Designing a minibinder for a Thermoplasmata multidrug transporter

The starting design is a 90-residue helical minibinder that rests its second and fourth helices against a multidrug transporter from Thermoplasmata.

Target sequence, possibly a single domain of the protein: MKNRENMSAEDLRKESDWALFRERRQEWIGKYYTRLLTECAEDLYGPGTPSERFWNLEKHIREKKRILWRLDEFSRTTMHRVITDMLELNVITFADLEGFSDLFTECVKDALDMRKSIPD

Starting binder sequence: MSELVKEAFGIVVDVVYNGADPSAKSKRKEGAKAYMKTLKKLSDEELDELDEALESFSDEVESSDASMRMNMLLNEMEYILKDYKNKRKR

This is the structural model for those sequences.
């Protein structure tokens, strides 16, 4: 009989969390893109000359690209950081983490609490 | 390593080892605040020195039988440094 508890229990927990992230990340990233598109529409159709609106839109996209690159990281080692980023940006809530292991959820909550404790 | 880099690094070590207890929420939060206060005092060169020290510490923690929370705390302290360096760029 194989040692299921030593290897498979921990492996199952890790792989379960990773599988959920893989399953849900595109929907979550999509929410952020939808927010960005709304903001870009406000640049495009808002006040200002046509030239001002065009360059404000370009600047907006350029500035958000760094955030998008960070959210696009896709590995088991960066998963907790990406999810913490999405929580901080209000792209997702803890309800969206239903099904993740308690330990993972607690660690993400700790990381977010640490970030919130740092004064501006 | 300068005195300020040693101070920042010491805070990271303290958070990783003494903040890993699930009940140590105050230690983690106070550690993060003290860490940022110290980071604001570092030069660009000192921030790079700290980055290298954290990489070496990360290798050491990774090779040990560190808990999941210890690893995630170290990753979070590394993230705070990298995020600060990015925000500080001109």
């Amino acid at each position: 009989m194989k040692n299921r508890e030593n290897m498979s229990a921990e492996d199952l927990r890790k792989e379960s969390d990773w599988a959920l992230f893989r399953e849900r990340r595109q929907e979550w990233i999509g929410k952020y893109y939808t927010r960005l598109l709304t903001e870009c529409a406000e640049d495009l159709y808002g006040p200002g000359t046509p030239s001002e609106r065009f360059w404000n839109l370009e600047k907006h996209i350029r500035e958000k690209k760094r955030i998008l690159w960070r959210l696009d990281e896709f590995s088991r080692t960066t998963m907790h950081r990406v999810i913490t980023d999405m929580l901080e940006l209000n792209v997702i809530t803890f309800a969206d983490l239903e099904g993740f292991s308690d330990l993972f959820t607690e660690c993400v909550k700790d990381a977010l609490d640490m970030r919130k404790s740092i004064p501006d | 390593m300068s005195e300020l880099v040693k101070e920042a690094f010491g805070i990271v070590v303290d958070v990783v080892y003494n903040g890993a207890d699930p009940s140590a929420k105050s230690k983690r939060k106070e550690g993060a605040k003290a860490y940022m206060k110290t980071l604001k005092k570092l030069s660009d060169e000192e921030l790079d020195e700290l980055d290298e020290a954290l990489e070496s510490f990360s290798d050491e923690v990774e090779s040990s039988d560190a808990s999941m929370r210890m690893n995630m705390l170290l990753n979070e302290m590394e993230y705070i440094l990298k995020d600060y360096k990015n925000k500080r760029k001109r």

Binder helix 2 lies along the end of the target chain, from Asp110 to Pro119. Helix 4 covers a broader, mostly helical surface that includes target His80, Leu103, Cys107 and Met114. Salt bridges join binder Arg28 to target Asp110, binder Arg69 to target Glu106 and Asp110, and binder Glu76 to target Arg115.

All structures and binding outcomes here are computed, not measured. Each variant is built on and compared with the working design, the best one so far, and every change is to the binder.

1. Binder Lys33, on helix 2, rests against target Ser117 and Pro119. What does K33V do? Prediction: binding is about unchanged, and the change is not kept. Valine still meets Ser117 but not Pro119, and a backbone hydrogen bond between binder Lys29 and Ser117 disappears. These contacts near the target's tail seem to count for little.

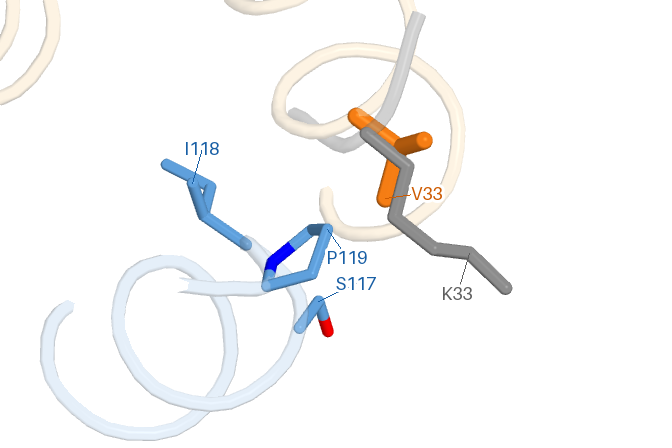
K33V beside target Ser117, Ile118 and Pro119, with the old side chain in gray, the new one in orange and target residues in blue. Only one of the repeated predictions is pictured each time, with dashes for its possible hydrogen bonds; only those that persist from model to model count as bonds in the text.

2. Binder Asn75, on helix 4, lies against target His80. How does N75I fare? Prediction: binding is improved, and Ile75 enters the working design. It touches target Thr77 as well as His80, probably offering both a better nonpolar surface than the amide did. Elsewhere, binder Met72 gains a backbone hydrogen bond with His80, and binder Asp83 pairs with target Arg70.

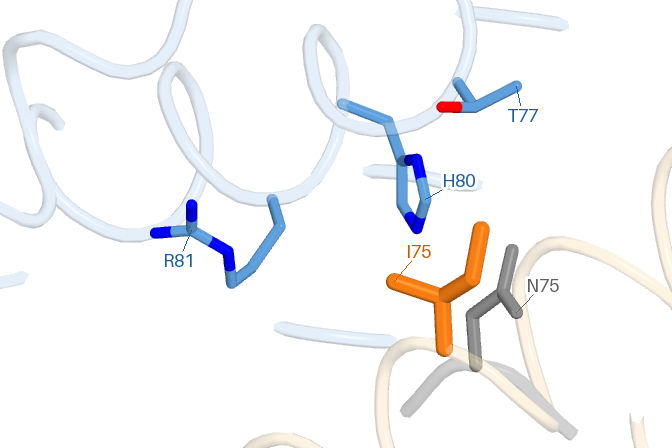
N75I with target Thr77, His80 and Arg81.

3. Binder Arg69 pairs with target Glu106 and Asp110, while binder Met72, a turn further along helix 4, meets target His80 and Cys107. What follows from R69E + M72A? Prediction: binding is greatly reduced, and both changes are dropped. Alanine keeps the methionine's partners, but Glu69 loses the salt bridges. Placing an acid near target acids is a likely cause, though the smaller side chain at 72 may contribute.

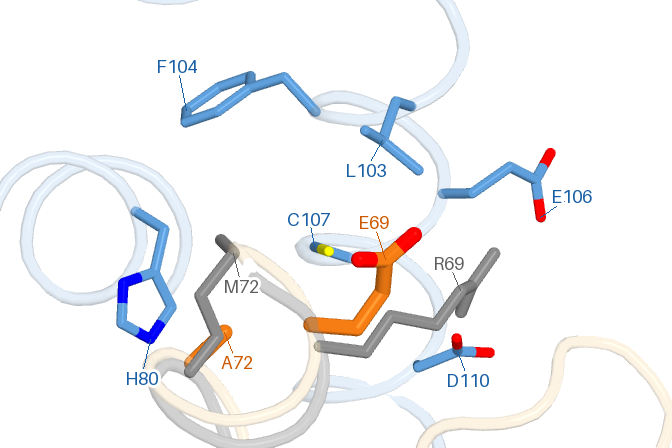
R69E + M72A with target His80, Glu106, Cys107 and Asp110.

4. Binder Met68, early in helix 4, touches target Lys14, Leu103 and Phe104. Does M68I make a difference? Prediction: binding is essentially unchanged, so methionine stays. Isoleucine trades Phe104 for target Glu10, suggesting that this spot accepts more than one hydrophobic shape.

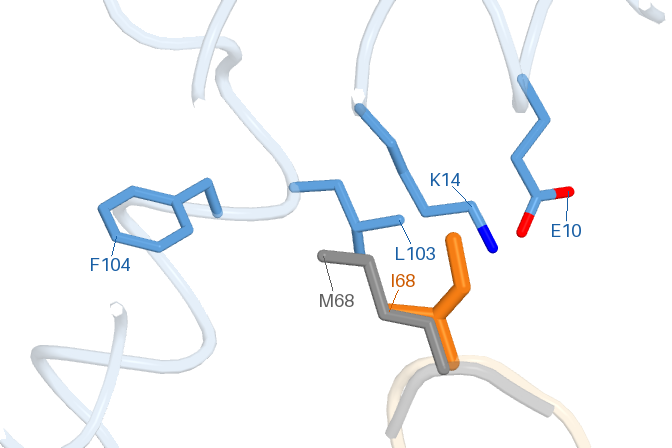
M68I among target Glu10, Lys14, Leu103 and Phe104.

5. With binder Arg69 bridging to target Glu106 and Asp110, and binder Met72 on target His80 and Cys107, what does R69H + M72I do? Prediction: the calculation strongly disfavors the pair, which is discarded. His69 hydrogen-bonds to Asp110 but forms no salt bridge, and Ile72 lacks the backbone hydrogen bond with His80. A shorter, mostly neutral histidine probably cannot stand in for arginine, although either change could be responsible.

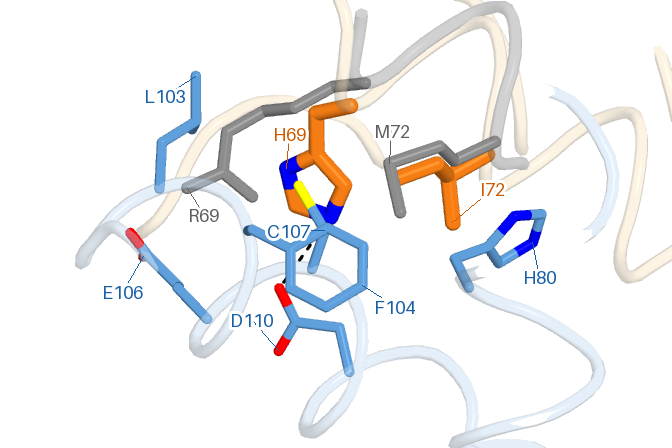
R69H + M72I with target His80, Glu106, Cys107 and Asp110.

6. On helix 4, binder Glu76 contacts target Ala111 and Met114 and pairs with Arg115. Binder Met77 and Asn86 only graze target Met114 and Arg66, respectively. What comes of E76D + M77V + N86T? Prediction: binding is about unchanged, and none is kept. The shorter Asp76 loses Arg115 and Met114 but hydrogen-bonds to target His80, which may compensate. Val77 remains marginal, and Thr86 has no lasting contact.

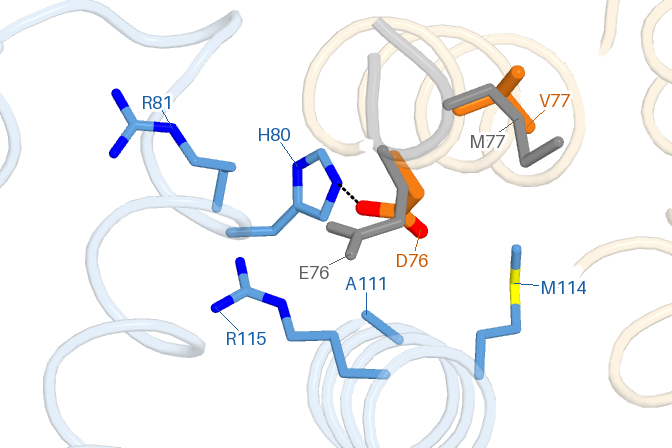
E76D + M77V near target His80, Ala111, Met114 and Arg115.

7. Binder Met36, on helix 2, leans on target Ile118, and binder Met68 on target Lys14, Leu103 and Phe104. How does M36H + M68I compare? Prediction: binding stays level, and the working design stands. His36 still meets Ile118, while Ile68 again exchanges Phe104 for target Glu10. The contact with Ile118 apparently does not require methionine.

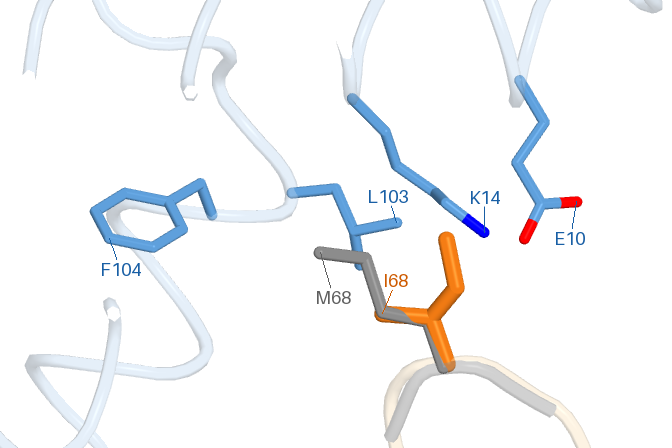
M68I with target Glu10, Lys14, Leu103 and Phe104.

8. Binder Asp65 sits in a loop without a regular target partner, and binder Met72 touches target His80 and Cys107. What does D65N + M72F bring? Prediction: the pair is neither favored nor disfavored, and is left behind. Asn65 stays out of contact. Phe72 keeps the old contacts and adds target Phe104, so there seems to be room for a ring, with no evident benefit.

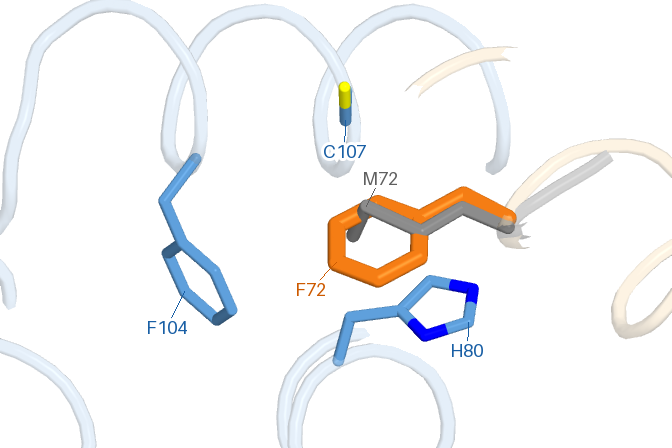
M72F with target His80, Phe104 and Cys107.

9. On helix 2, binder Lys29 touches target Asp113 and Ser117, and binder Ala32 touches target Met114 and Ile118. Binder Ala66, in a loop, has no stable partner. What happens with K29I + A32T + A66P? Prediction: the calculation favors this variant, which becomes the working design. Ile29 adds contact with Met114, Thr32 keeps the alanine's partners, and binder Lys25 gains a salt bridge to Asp113. More nonpolar cover for Met114 may help, and Pro66 may stiffen the loop without touching the target, but their shares cannot be separated.

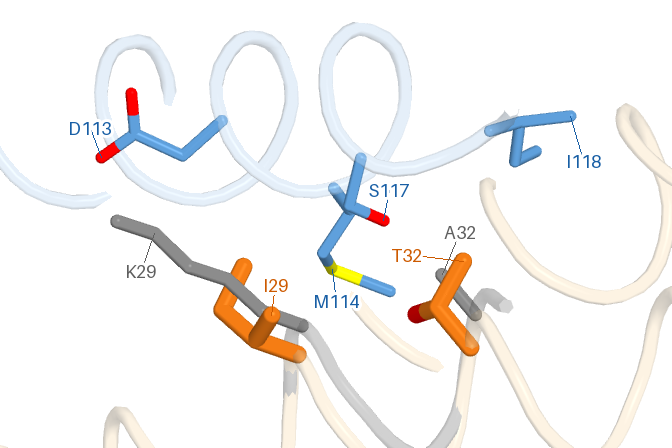
K29I + A32T against target Asp113, Met114, Ser117 and Ile118.

10. Binder Met77 only brushes target Met114. What is the effect of M77F? Prediction: binding is about unchanged, and the change is set aside. The ring settles against Met114, but binder Arg28 loses its own contact with that residue, so gain and loss may cancel.

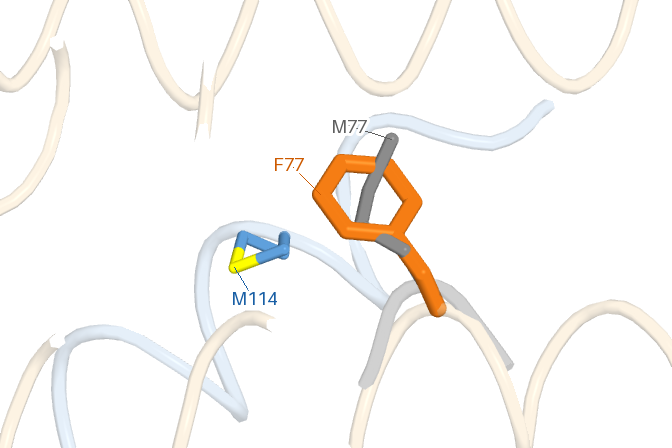
M77F beside target Met114.

11. How does M77L fare at the same glancing contact with target Met114? Prediction: binding again holds level, and binder Met77 stays. Like phenylalanine, leucine meets Met114 while binder Arg28 lets go of it. The two binder positions may be competing for the same surface.

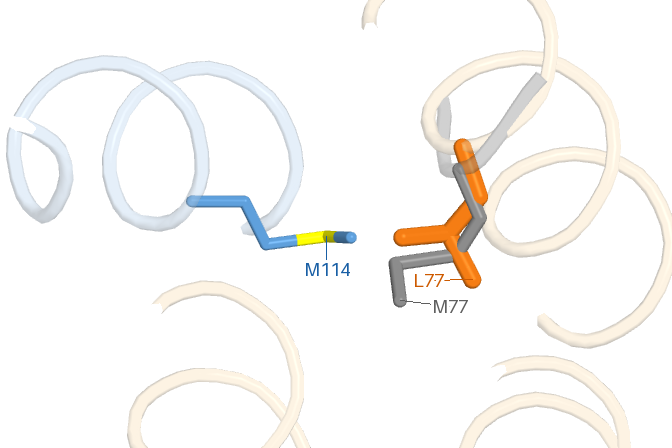
M77L beside target Met114.

12. Binder Ile29 touches target Asp113, Met114 and Ser117. On helix 4, binder Tyr79 lies against target Arg70 and Arg115, while binder Asp83 currently has no steady partner. What does I29L + Y79V + D83G do? Prediction: binding is roughly unchanged, and nothing carries forward. Leu29 keeps Asp113 and Met114, Val79 switches to target Arg81, and Gly83 makes no lasting contact. Positions 29 and 79 appear to tolerate other aliphatic side chains.

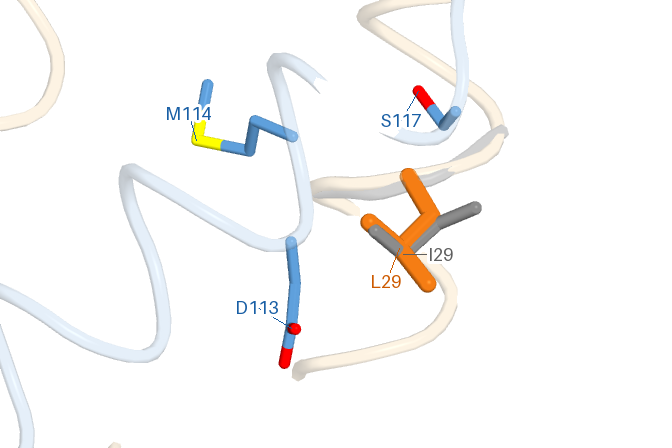
I29L with target Asp113, Met114 and Ser117.

13. Binder Leu73, in helix 4, presses on target Met114. Does L73M matter? Prediction: binding is reduced, so leucine is retained. Methionine still reaches Met114, but binder Met72 loses target Ala111 and binder Ile75 loses target Thr77. The longer, unbranched side chain may disturb how the helix seats.

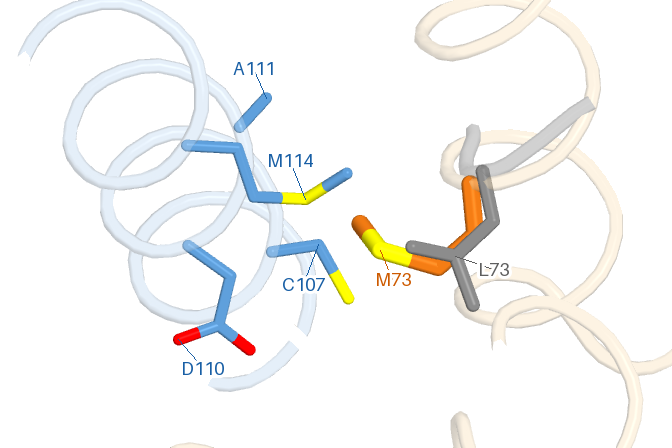
L73M with target Cys107, Asp110, Ala111 and Met114.

14. Binder Lys25, on helix 2, forms a salt bridge with target Asp113. What follows from K25S? Prediction: binding is essentially unchanged, and lysine stays. Serine has no regular target contact, so the bridge seems dispensable, perhaps because water satisfies these charges about as well as they satisfy each other.

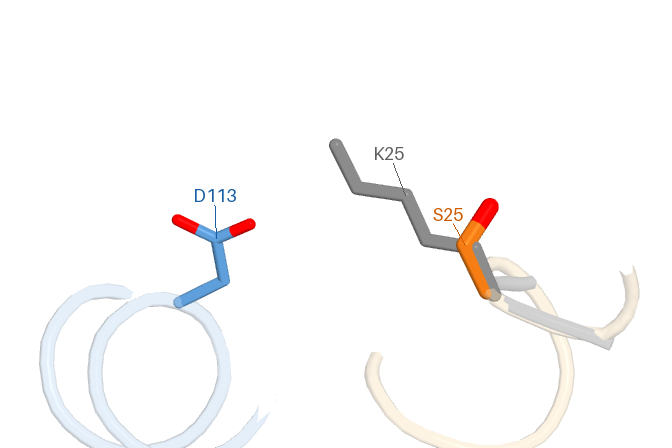
K25S near target Asp113.

15. Binder Tyr79 rests on target Arg70 and Arg115, and its helix 4 neighbor Ile80 on target Ile118. What comes of Y79L + I80M? Prediction: binding is improved, and both changes join the working design. Leu79 lies against target Arg70 and Arg81, and Met80 spans target Met114 and Ile118. Binder Asp83 regains its bridge to Arg70, while binder Thr32 eases off Met114. Methionine's reach and leucine's fit along the arginine stems are both plausible reasons, but neither is tested alone.

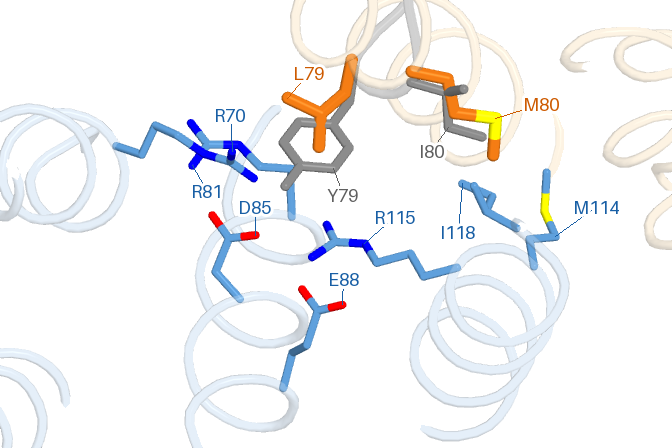
Y79L + I80M with target Arg70, Arg81, Met114, Arg115 and Ile118.

16. Binder Thr32 now only skims target Met114, Ser117 and Ile118, and binder Leu79 touches target Arg70 and Arg81. How does T32L + L79Y fare? Prediction: binding is greatly reduced, and the pair is rejected. Leu32 sits against Met114 and Ile118, and Tyr79 adds a hydrogen bond to target Glu73. However, binder Arg28 loses packing against target Asp110, and binder Ile29 against target Asp113 and Met114. The bulkier Leu32 may push helix 2 out of place, though tyrosine may share the cost.

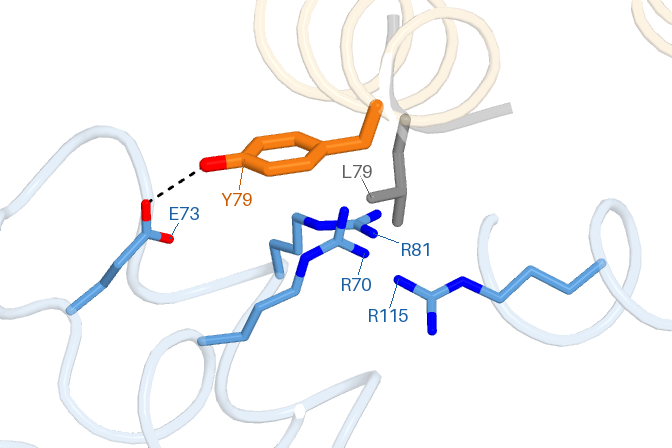
L79Y with target Arg70, Glu73, Arg81 and Arg115.

17. Binder Met68 contacts target Lys14, Leu103, Phe104 and Cys107, while binder Thr32 sits lightly by target Met114, Ser117 and Ile118. What about T32L + M68V? Prediction: the calculation strongly disfavors it, and the working design stands. Val68 loses Phe104. Leu32 again meets Met114 and Ile118, as binder Arg28, Ile29 and Met80 give up some packing. The repeated pattern points to crowding at position 32, without isolating it.

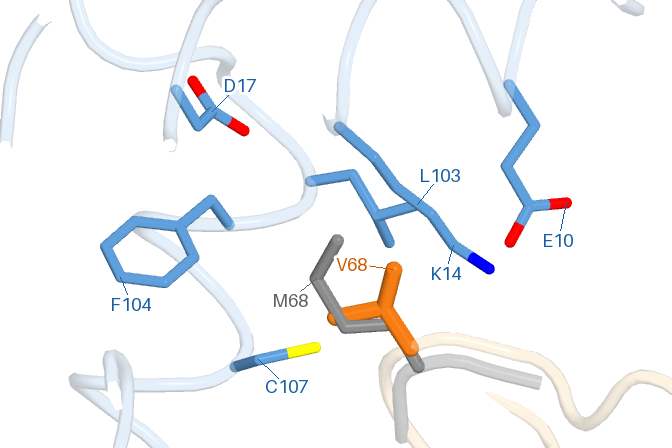
M68V with target Lys14, Leu103, Phe104 and Cys107.

18. Binder Val15, on helix 1, grazes target Met114, and binder Leu73 rests on it. Binder Glu76 touches target Ala111 and pairs with Arg115. What does V15T + L73M + E76D do? Prediction: binding is sharply reduced, and none is kept. Thr15 has no lasting contact, Met73 keeps Met114, and Asp76 swaps its partners for a hydrogen bond to target His80. Binder Arg28 and Ile29 also lose packing. L73M is disfavored alone and probably contributes, and the other changes may deepen the loss.

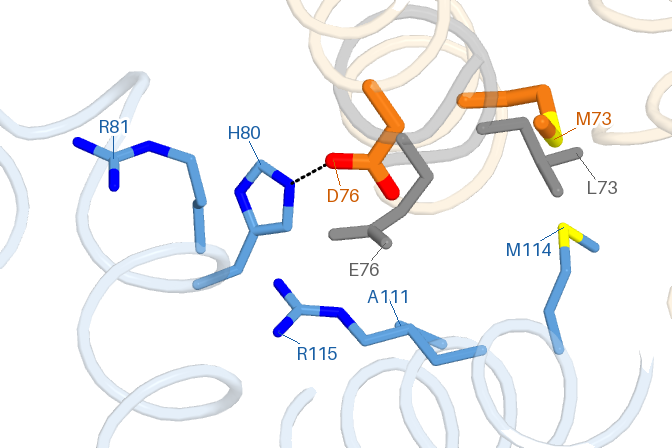
L73M + E76D with target His80, Ala111, Met114 and Arg115.

19. Binder Arg69 bridges to target Glu106 and Asp110, binder Met72 touches target His80, Cys107 and Ala111, and binder Leu79 meets target Arg70 and Arg81. What happens with R69Y + M72F + L79R? Prediction: the variant is strongly disfavored and is dropped. Tyr69 replaces the salt bridges with a hydrogen bond to Asp110, while Phe72 keeps its partners and adds Asp110. Arg79 pairs with target Asp85 and Glu88 but sits close to target Arg70, Arg81 and Arg115. Lost charge pairing at 69 and repulsion at 79 are both plausible causes.

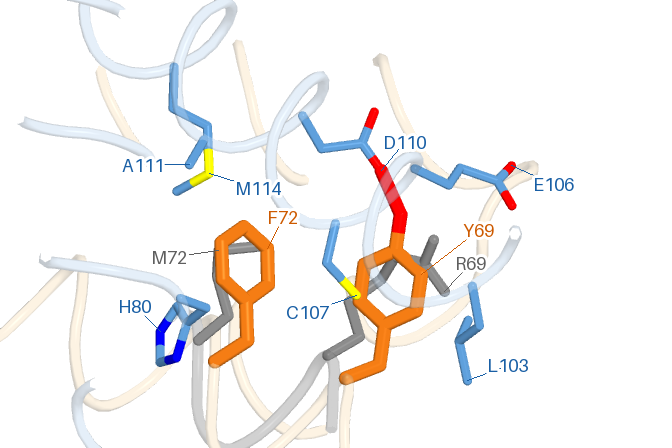
R69Y + M72F with target His80, Glu106, Cys107, Asp110 and Ala111.

The best design overall is variant 15, which carries K29I + A32T + A66P + N75I + Y79L + I80M. Its predicted binding is greatly improved over the start, and its interface is modelled with confidence.

Final binder sequence: MSELVKEAFGIVVDVVYNGADPSAKSKRIEGTKAYMKTLKKLSDEELDELDEALESFSDEVESSDPSMRMNMLLIEMELMLKDYKNKRKR

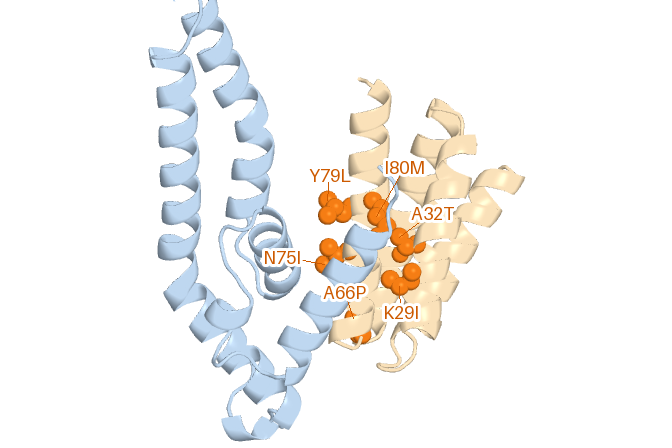
The final complex, with the target in pale blue, the binder in pale orange and side chains that differ from the start as orange spheres.

The predictions favor a binder that lays nonpolar side chains across this target and flanks them with matching charges. Target Met114 is surrounded by binder Arg28, Ile29, Leu73 and Met80. Isoleucine at binder position 75, against target Thr77, His80 and Arg81, is the only change favored on its own, and binder Leu79 extends that surface toward target Arg70. Binder positions 68 and 72 suit sizeable hydrophobic residues, with some freedom of shape.

Among the charges, binder Arg69 facing target Glu106 and Asp110 looks most important: every variant replacing it has much weaker predicted binding, although each carries other changes too. Binder Arg28 and Glu76 keep their bridges to target Asp110 and Arg115, whereas the bridge from binder Lys25 appears optional.

The calculations argue against methionine at binder position 73 and, less directly, against a residue as bulky as leucine at 32 or a positive charge at 79. An added contact seems to bring little when it displaces a neighbor's.